# Side-chain swaps in a minibinder against a DUF4325 protein

Target, a Burkholderiales DUF4325 domain-containing protein (possibly just one domain): MSKMIKIATDFSEAPAGRFYDDGPFPGAKFRDEILVPAIREYESVLIDLDGTAGYGSSFLEEAFGGAVRLMKLSVAAASAAIKFKSSDESLVMEIQTYIRDAAAS

Starting binder, 85 residues: RSKKKYFKIMKEFIRAYLDAFEIFRDKNKDLSPRDRRKIHDPIQDLEVIKRYFKKLAAKGDDDKEKIKEAIESFKKLIEKYAELL

The predicted pose of the binder on its target:
Amino acid sequence: MSKMIKIATDFSEAPAGRFYDDGPFPGAKFRDEILVPAIREYESVLIDLDGTAGYGSSFLEEAFGGAVRLMKLSVAAASAAIKFKSSDESLVMEIQTYIRDAAAS
Amino acid sequence: RSKKKYFKIMKEFIRAYLDAFEIFRDKNKDLSPRDRRKIHDPIQDLEVIKRYFKKLAAKGDDDKEKIKEAIESFKKLIEKYAELL
Repeated sequence: MSKMIKIATDFSEAPAGRFYDDGPFPGAKFRDEILVPAIREYESVLIDLDGTAGYGSSFLEEAFGGAVRLMKLSVAAASAAIKFKSSDESLVMEIQTYIRDAAAS
Repeated sequence: RSKKKYFKIMKEFIRAYLDAFEIFRDKNKDLSPRDRRKIHDPIQDLEVIKRYFKKLAAKGDDDKEKIKEAIESFKKLIEKYAELL
């Protein structure tokens, strides 16, 4: 059982910031309201990264690294739970680095 | 049309703040890692918001809710980080 989440339509076309005091669509909000609940409910979640005006590293690290830290996921568990769809392979590689770093901490 | 011009002007306002943060960073090369993040984070986030208004300027989109939210992101970032300038 899997869930598809498209950030551009389900969250924001202009996601920005790390914490709640950075604006209305920071990484912490995506983590808390969308990503973590979906990981808990579904066997896997497919994240479509296309369609936004881009991403800052702080957004990505807090959203995905933050979810891994919060849920205490291993690299293997995170890889099983979170899949990516993107026209930009380097973006996916950056996110995977944040996931690995968060799992090691 | 006036909507496209408005979005173009908003993009230029955000670009001016980006330029200010970049000038400050370049003049203050000995910043602590903590202070460097205070400059780096808003630059990356403001680039996203600028690109969004560039997109709106090109297409003339008029989703008032999304525009209000993007403006709020811009305001919050400036409120939090502009004190360094």

The site is mostly loop. It spans the target's Glu13 to Phe25 region, with acidic Asp21 and Asp22, and the small-residue-rich stretch from Gly51 to Ser58. Binder helix 2 lies along Glu13 to Gly17 and Ala53 to Ser57, while helix 3 reaches Glu13 and Asp21 to Phe25.

All structures and binding outcomes here come from computation, not measurement. Each candidate is built on and compared with the parent, the best design so far. Swaps are always in the binder.

## K66M/E69D/K76Q

Were the binder to take on K66M/E69D/K76Q, the predicted result would be a large loss of binding. No reliable pose emerges. In the parent's helix 3, Lys66 pairs with target Glu13, Glu69 rests on Phe25, and Lys76 lies against Asp22 and Gly23. Removing positive charges beside acidic residues is a plausible cause.

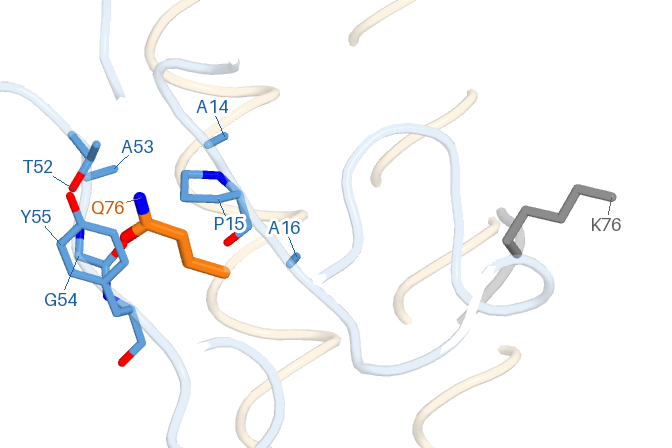
K76Q laid onto the earlier pose near target Ala14 to Ala16 and Thr52 to Tyr55, with the old side chain gray, the new one orange and target residues blue. The close-ups each come from a single predicted structure, whose polar contacts are dashed; the text follows the consensus of the predictions, so the two can differ.

## K3A/Y52F/K76R

The K3A/Y52F/K76R variant is predicted to bind more strongly and becomes the parent. Position 3, in helix 1, makes no lasting target contact. Phe52, in helix 2, covers target Glu13 and Ala14 as tyrosine did, suggesting the hydroxyl is dispensable. Arg76 keeps a positive charge against Asp22 and Gly23, and binder Lys66 now also packs against Glu13. These modest changes do not single out a cause.

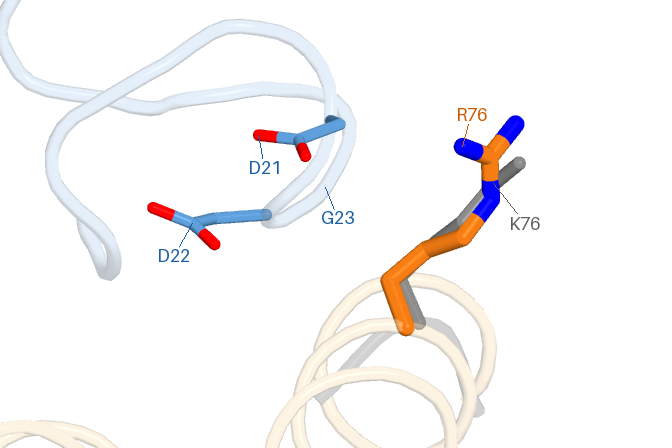
K76R beside target Asp21, Asp22 and Gly23.

## R51V/E72Y/R76N

R51V/E72Y/R76N probably impairs binding, according to the prediction. Val51, in helix 2, touches target Ala53 but cannot make arginine's hydrogen bond to its backbone. Tyr72 still rests on Pro24, and Asn76 stays against Asp22 and Gly23 without a charge. The lost bond and charge may both contribute.

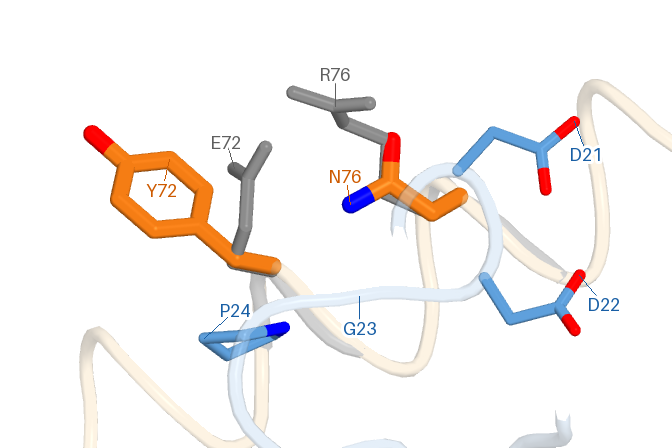
R76N and E72Y with target Asp21 to Pro24.

## Q44F/K66H/E69D/S73A

With Q44F/K66H/E69D/S73A, predicted affinity falls sharply, and the binder has no dependable placement. The parent's Gln44 packs on target Gly56 and hydrogen-bonds to Ser57, which a phenyl ring cannot do. Mostly neutral histidine is also a poor substitute for Lys66 opposite Glu13. Binder Ser73 only grazes the target in the parent.

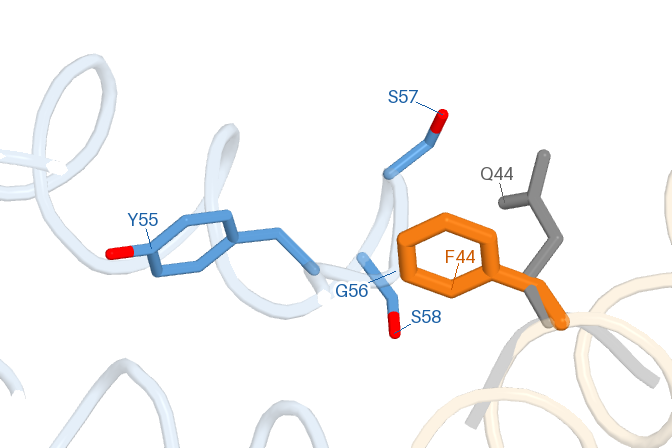
Q44F laid onto the earlier pose, with target Tyr55 to Ser58.

## D45F/F52H/E72R

It would seem that D45F/F52H/E72R leaves predicted affinity far lower, with the pose unresolved. In the parent, Asp45 sits against target Ala16 and hydrogen-bonds to Ser58 and the Gly17 backbone. Phenylalanine is bulkier and offers no such bonding. His52 also makes the cover over Ala14 more polar, and Arg72 reverses the charge beside Pro24.

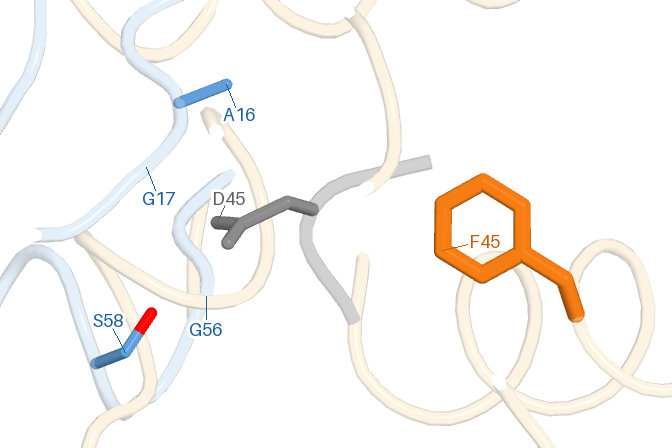
D45F laid onto the earlier pose, with target Ala16, Gly17, Gly56 and Ser58.

## D41Y/K55N/L77D

Adopting D41Y/K55N/L77D would bring a large predicted loss of binding. No pose is trustworthy. The parent's Asp41 just brushes target Ser58, and its Lys55 brushes Gly51 to Ala53. Leu77, however, packs against target Asp22, so aspartate there could repel it.

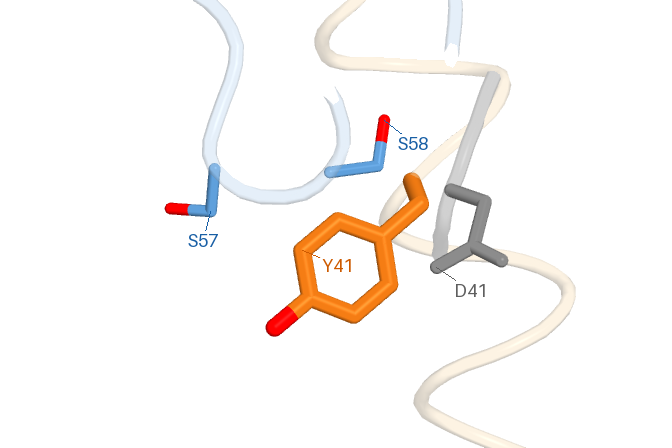
D41Y laid onto the earlier pose, with target Ser57 and Ser58.

## K55S/K66N/E72L/Y81L

Set against the parent, K55S/K66N/E72L/Y81L is a much weaker binder in the model. Short, neutral Asn66 hardly reaches target Glu13, and the salt bridge disappears. Ser55 and Leu81 lose their predecessors' light contacts, while Leu72 stays on Pro24. Binder Lys80 gains packing on Asp22 but loses its bridge to Asp21. Weaker charge pairing is a likely contributor.

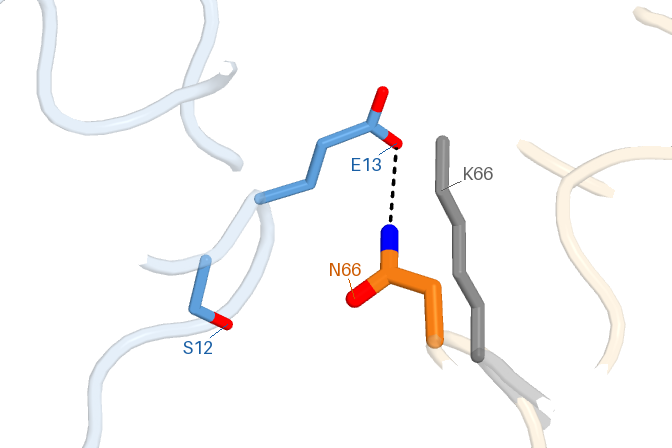
K66N with target Ser12 and Glu13.

## V48L/K66N/S73G

V48L/K66N/S73G is expected to impair binding severely, and the complex cannot be placed with confidence. The parent's Val48 nestles among target Ala14, Pro15, Ala53, Gly54 and Tyr55, where leucine may be too long. Asn66 again removes the charge facing Glu13, and glycine at 73 could loosen helix 3.

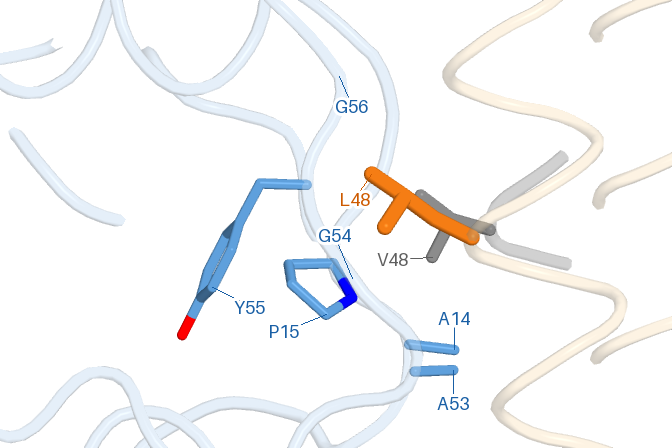
V48L laid onto the earlier pose, with target Ala14, Pro15 and Ala53 to Tyr55.

## V48L/E69D/R76F

When the binder carries V48L/E69D/R76F, its computed affinity drops steeply. Leu48 keeps valine's contacts except target Pro15, while binder Ile49 leaves Ala16 and Asp45 loses its bond to Ser58. Asp69 stays on Phe25. Phe76 spreads over Asp21 to Gly23 but gives those acids no countercharge. A poorer fit at 48 or the lost charge could be responsible.

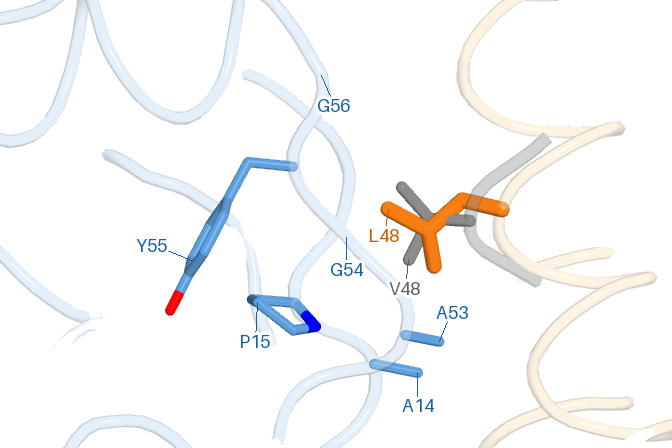
V48L among target Ala14, Pro15 and Ala53 to Gly56.

## F52R/E69Y/E72F/K80N

F52R/E69Y/E72F/K80N appears to leave modelled affinity much lower. Without a settled pose, only the parent offers clues. Asn80 cannot keep lysine's salt bridges to target Asp21 and Asp22, Arg52 removes the ring over Glu13 and Ala14, and the new aromatics may crowd Pro24 and Phe25.

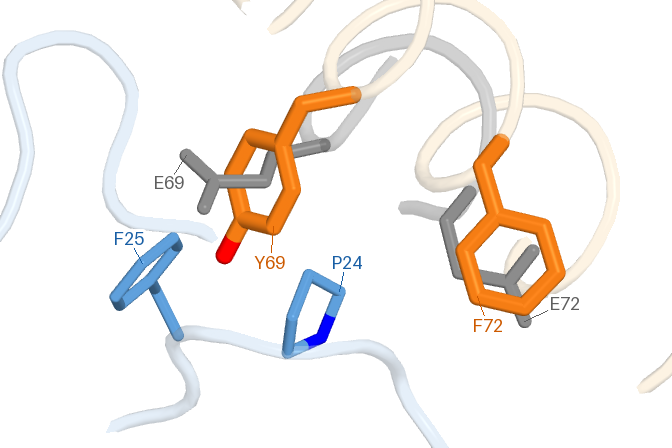
E69Y and E72F laid onto the earlier pose, with target Pro24 and Phe25.

## Q44M/I49M/F52Q/K55R

Were Q44M/I49M/F52Q/K55R introduced, the predicted loss of binding would be large. The pose is uncertain. Met44 lacks the amide that bonds to target Ser57, and Gln52 gives up aromatic packing on Ala14. Met49 alters the contact with Ala16, while Arg55 preserves the charge near Gly51 to Ala53. Their effects cannot be separated.

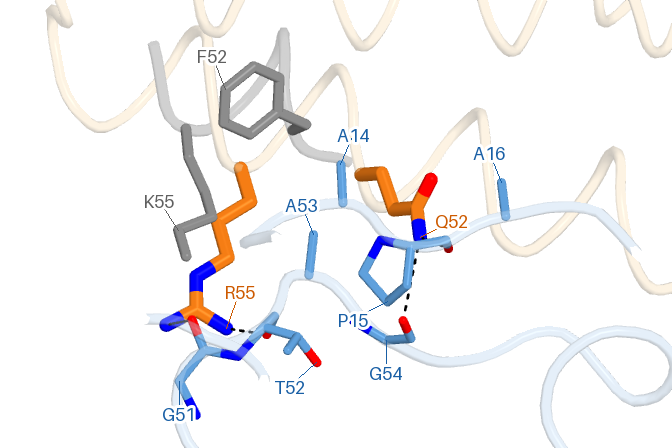
F52Q and K55R with target Ala14 to Ala16 and Gly51 to Gly54.

## Q44H/F52L/Y81F

The Q44H/F52L/Y81F variant is predicted to be far weaker than the parent, with no convincing pose. Histidine can hydrogen-bond, but may not match glutamine's reach and geometry at target Ser57. Leu52 stays hydrophobic but loses the flat ring. Binder Tyr81 only skims Asp22 in the parent, so its hydroxyl seems a less likely cause.

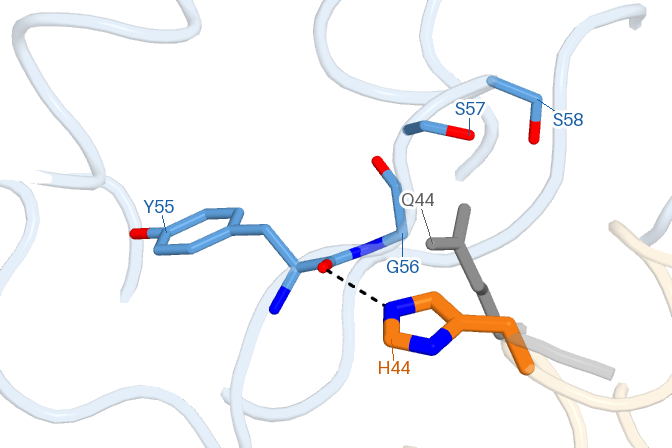
Q44H with target Tyr55 to Ser58.

## E69F/S73E/L77F

E69F/S73E/L77F probably does great harm to binding, the model suggests, and no firm pose results. In the parent, these helix 3 positions face target Asp22 to Phe25. Each swap adds bulk, and Glu73 brings negative charge near Asp22, so crowding or repulsion may be involved.

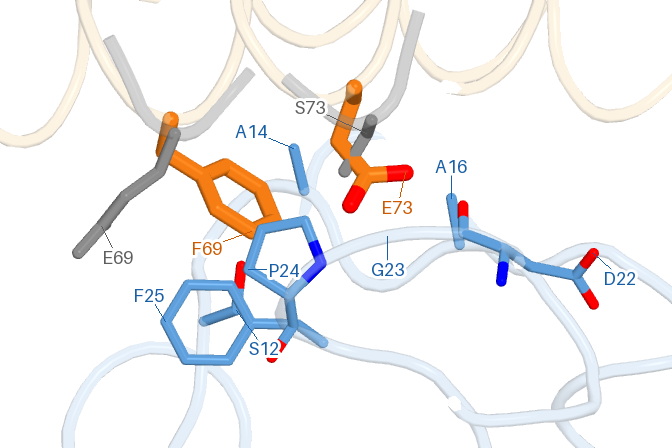
E69F and S73E laid onto the earlier pose, with target residues including Asp22 to Phe25.

## K5A/I23K/K55R/E69D

Through K5A/I23K/K55R/E69D the binder's predicted affinity rises, and this candidate becomes the parent. Where lysine made only glancing contact, Arg55 hydrogen-bonds to the backbone of target Gly51 and Thr52 and packs on Ala53. Its guanidinium group suits exposed loop carbonyls. Asp69 touches Pro24 as well as Phe25, and the helix 1 swaps stay clear of the target.

Binder Lys80 gains packing on Asp22, while Asp45 loses its Ser58 bond and Lys66 its packing on Glu13. Arg55 is an appealing explanation, but it is not isolated. Both K55R and E69D also appear in much weaker candidates, so neither ensures a gain.

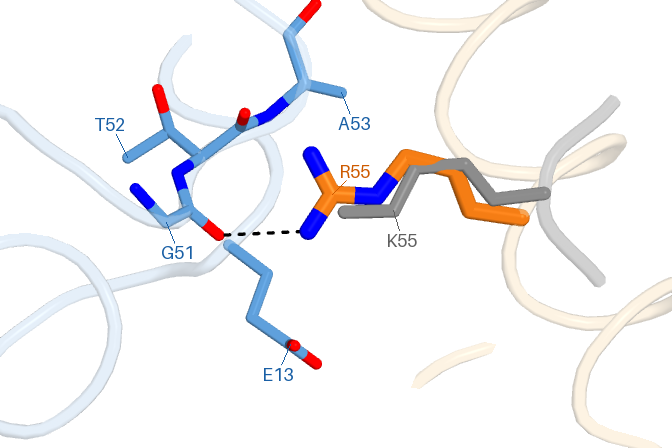
K55R with target Glu13, Gly51, Thr52 and Ala53.

## Q44T/V48H/S73N/K80Y

It would seem that Q44T/V48H/S73N/K80Y leaves computed affinity far lower. The binder adopts a different pose. His48 leaves valine's niche and bonds to target Glu94 and the Tyr55 backbone, Thr44 reaches Ser57 through a backbone hydrogen bond, and Asn73 moves onto Ala14 and Ala53. Tyr80 bonds to the Asp21 backbone but forfeits the salt bridges. The new bonds apparently do not make up for the original fit.

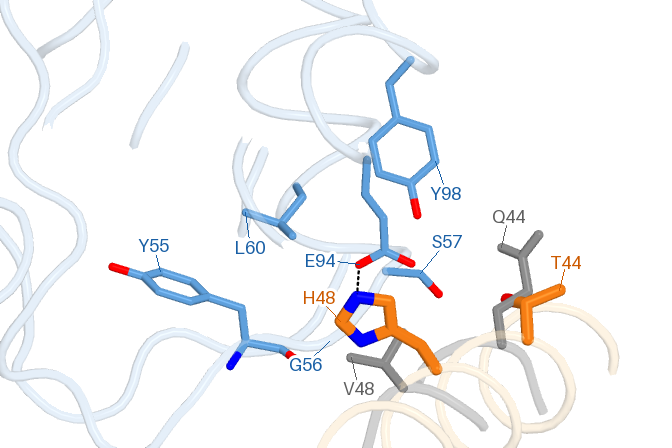
V48H and Q44T, with the old binder laid onto the new pose, near target Tyr55 to Ser57 and Glu94.

## K59T/R76E/L77R

K59T/R76E/L77R would cause a large predicted loss of binding. Thr59 drops the salt bridge that the parent's Lys59 makes with target Glu13. Arg76 bonds to the Asp21 backbone and lies along Asp21 to Gly23, whereas Glu76 retains only Gly23, plausibly repelled by the aspartates. Arg77 packs on Asp22 without evident compensation, and binder Asp41 loses contact with Ser58.

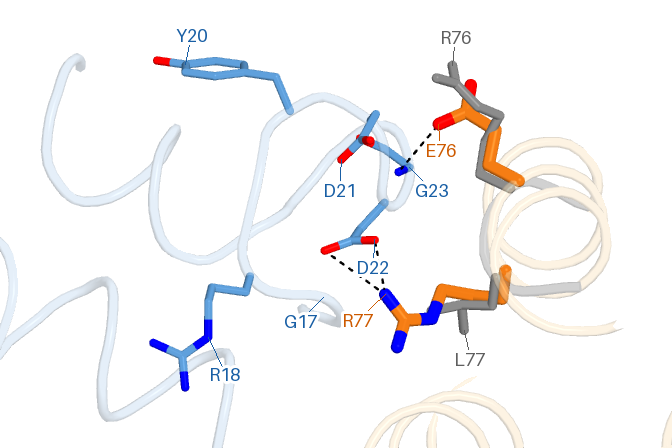
R76E and L77R with target residues including Asp21, Asp22 and Gly23.

## What this target wants

The best design combines K3A/Y52F/K76R with K5A/I23K/K55R/E69D and is predicted to bind far better than the start, with a confidently modelled interface.

Final sequence: RSAKAYFKIMKEFIRAYLDAFEKFRDKNKDLSPRDRRKIHDPIQDLEVIKRFFKRLAAKGDDDKEKIKDAIESFKRLIEKYAELL

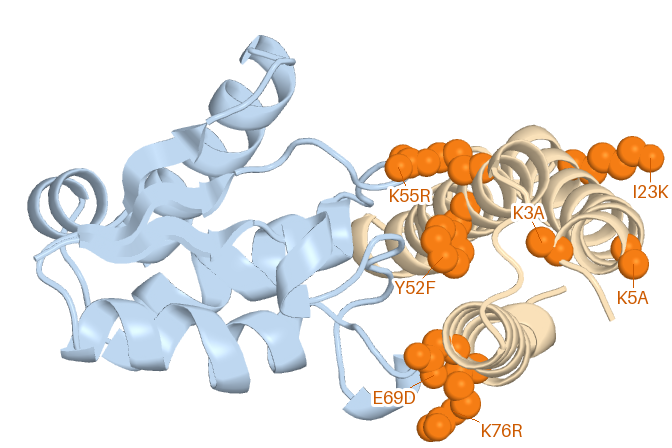
The final complex, with the target pale blue, the binder pale orange and side chains that differ from the start as orange spheres.

Every candidate carries several swaps, so preferences at single positions are inferences. On binder helix 2, the predictions favor compact Val48 among target Ala14 and Ala53 to Tyr55, and aromatic Phe52 over Glu13 and Ala14. Around these, they favor side chains that hydrogen-bond to the target's backbone: Gln44 to Ser57, Asp45 to Gly17, Arg51 to Ala53, and Arg55 to Gly51 and Thr52.

They also favor positive charge opposite the target's acids, with binder Lys59 and Lys66 at Glu13, and Arg76 and Lys80 at Asp21 and Asp22. Binder Asp69 and Glu72 rest on the Pro24 and Phe25 patch.

The predictions argue against replacing Gln44 or Asp45, enlarging Val48, exchanging Phe52 for a polar or aliphatic residue, and adding bulk at 69, 72 or 73. Removing positive charge at 66, 76 or 80, or placing acids near target Asp22, consistently accompanies weaker predicted binding.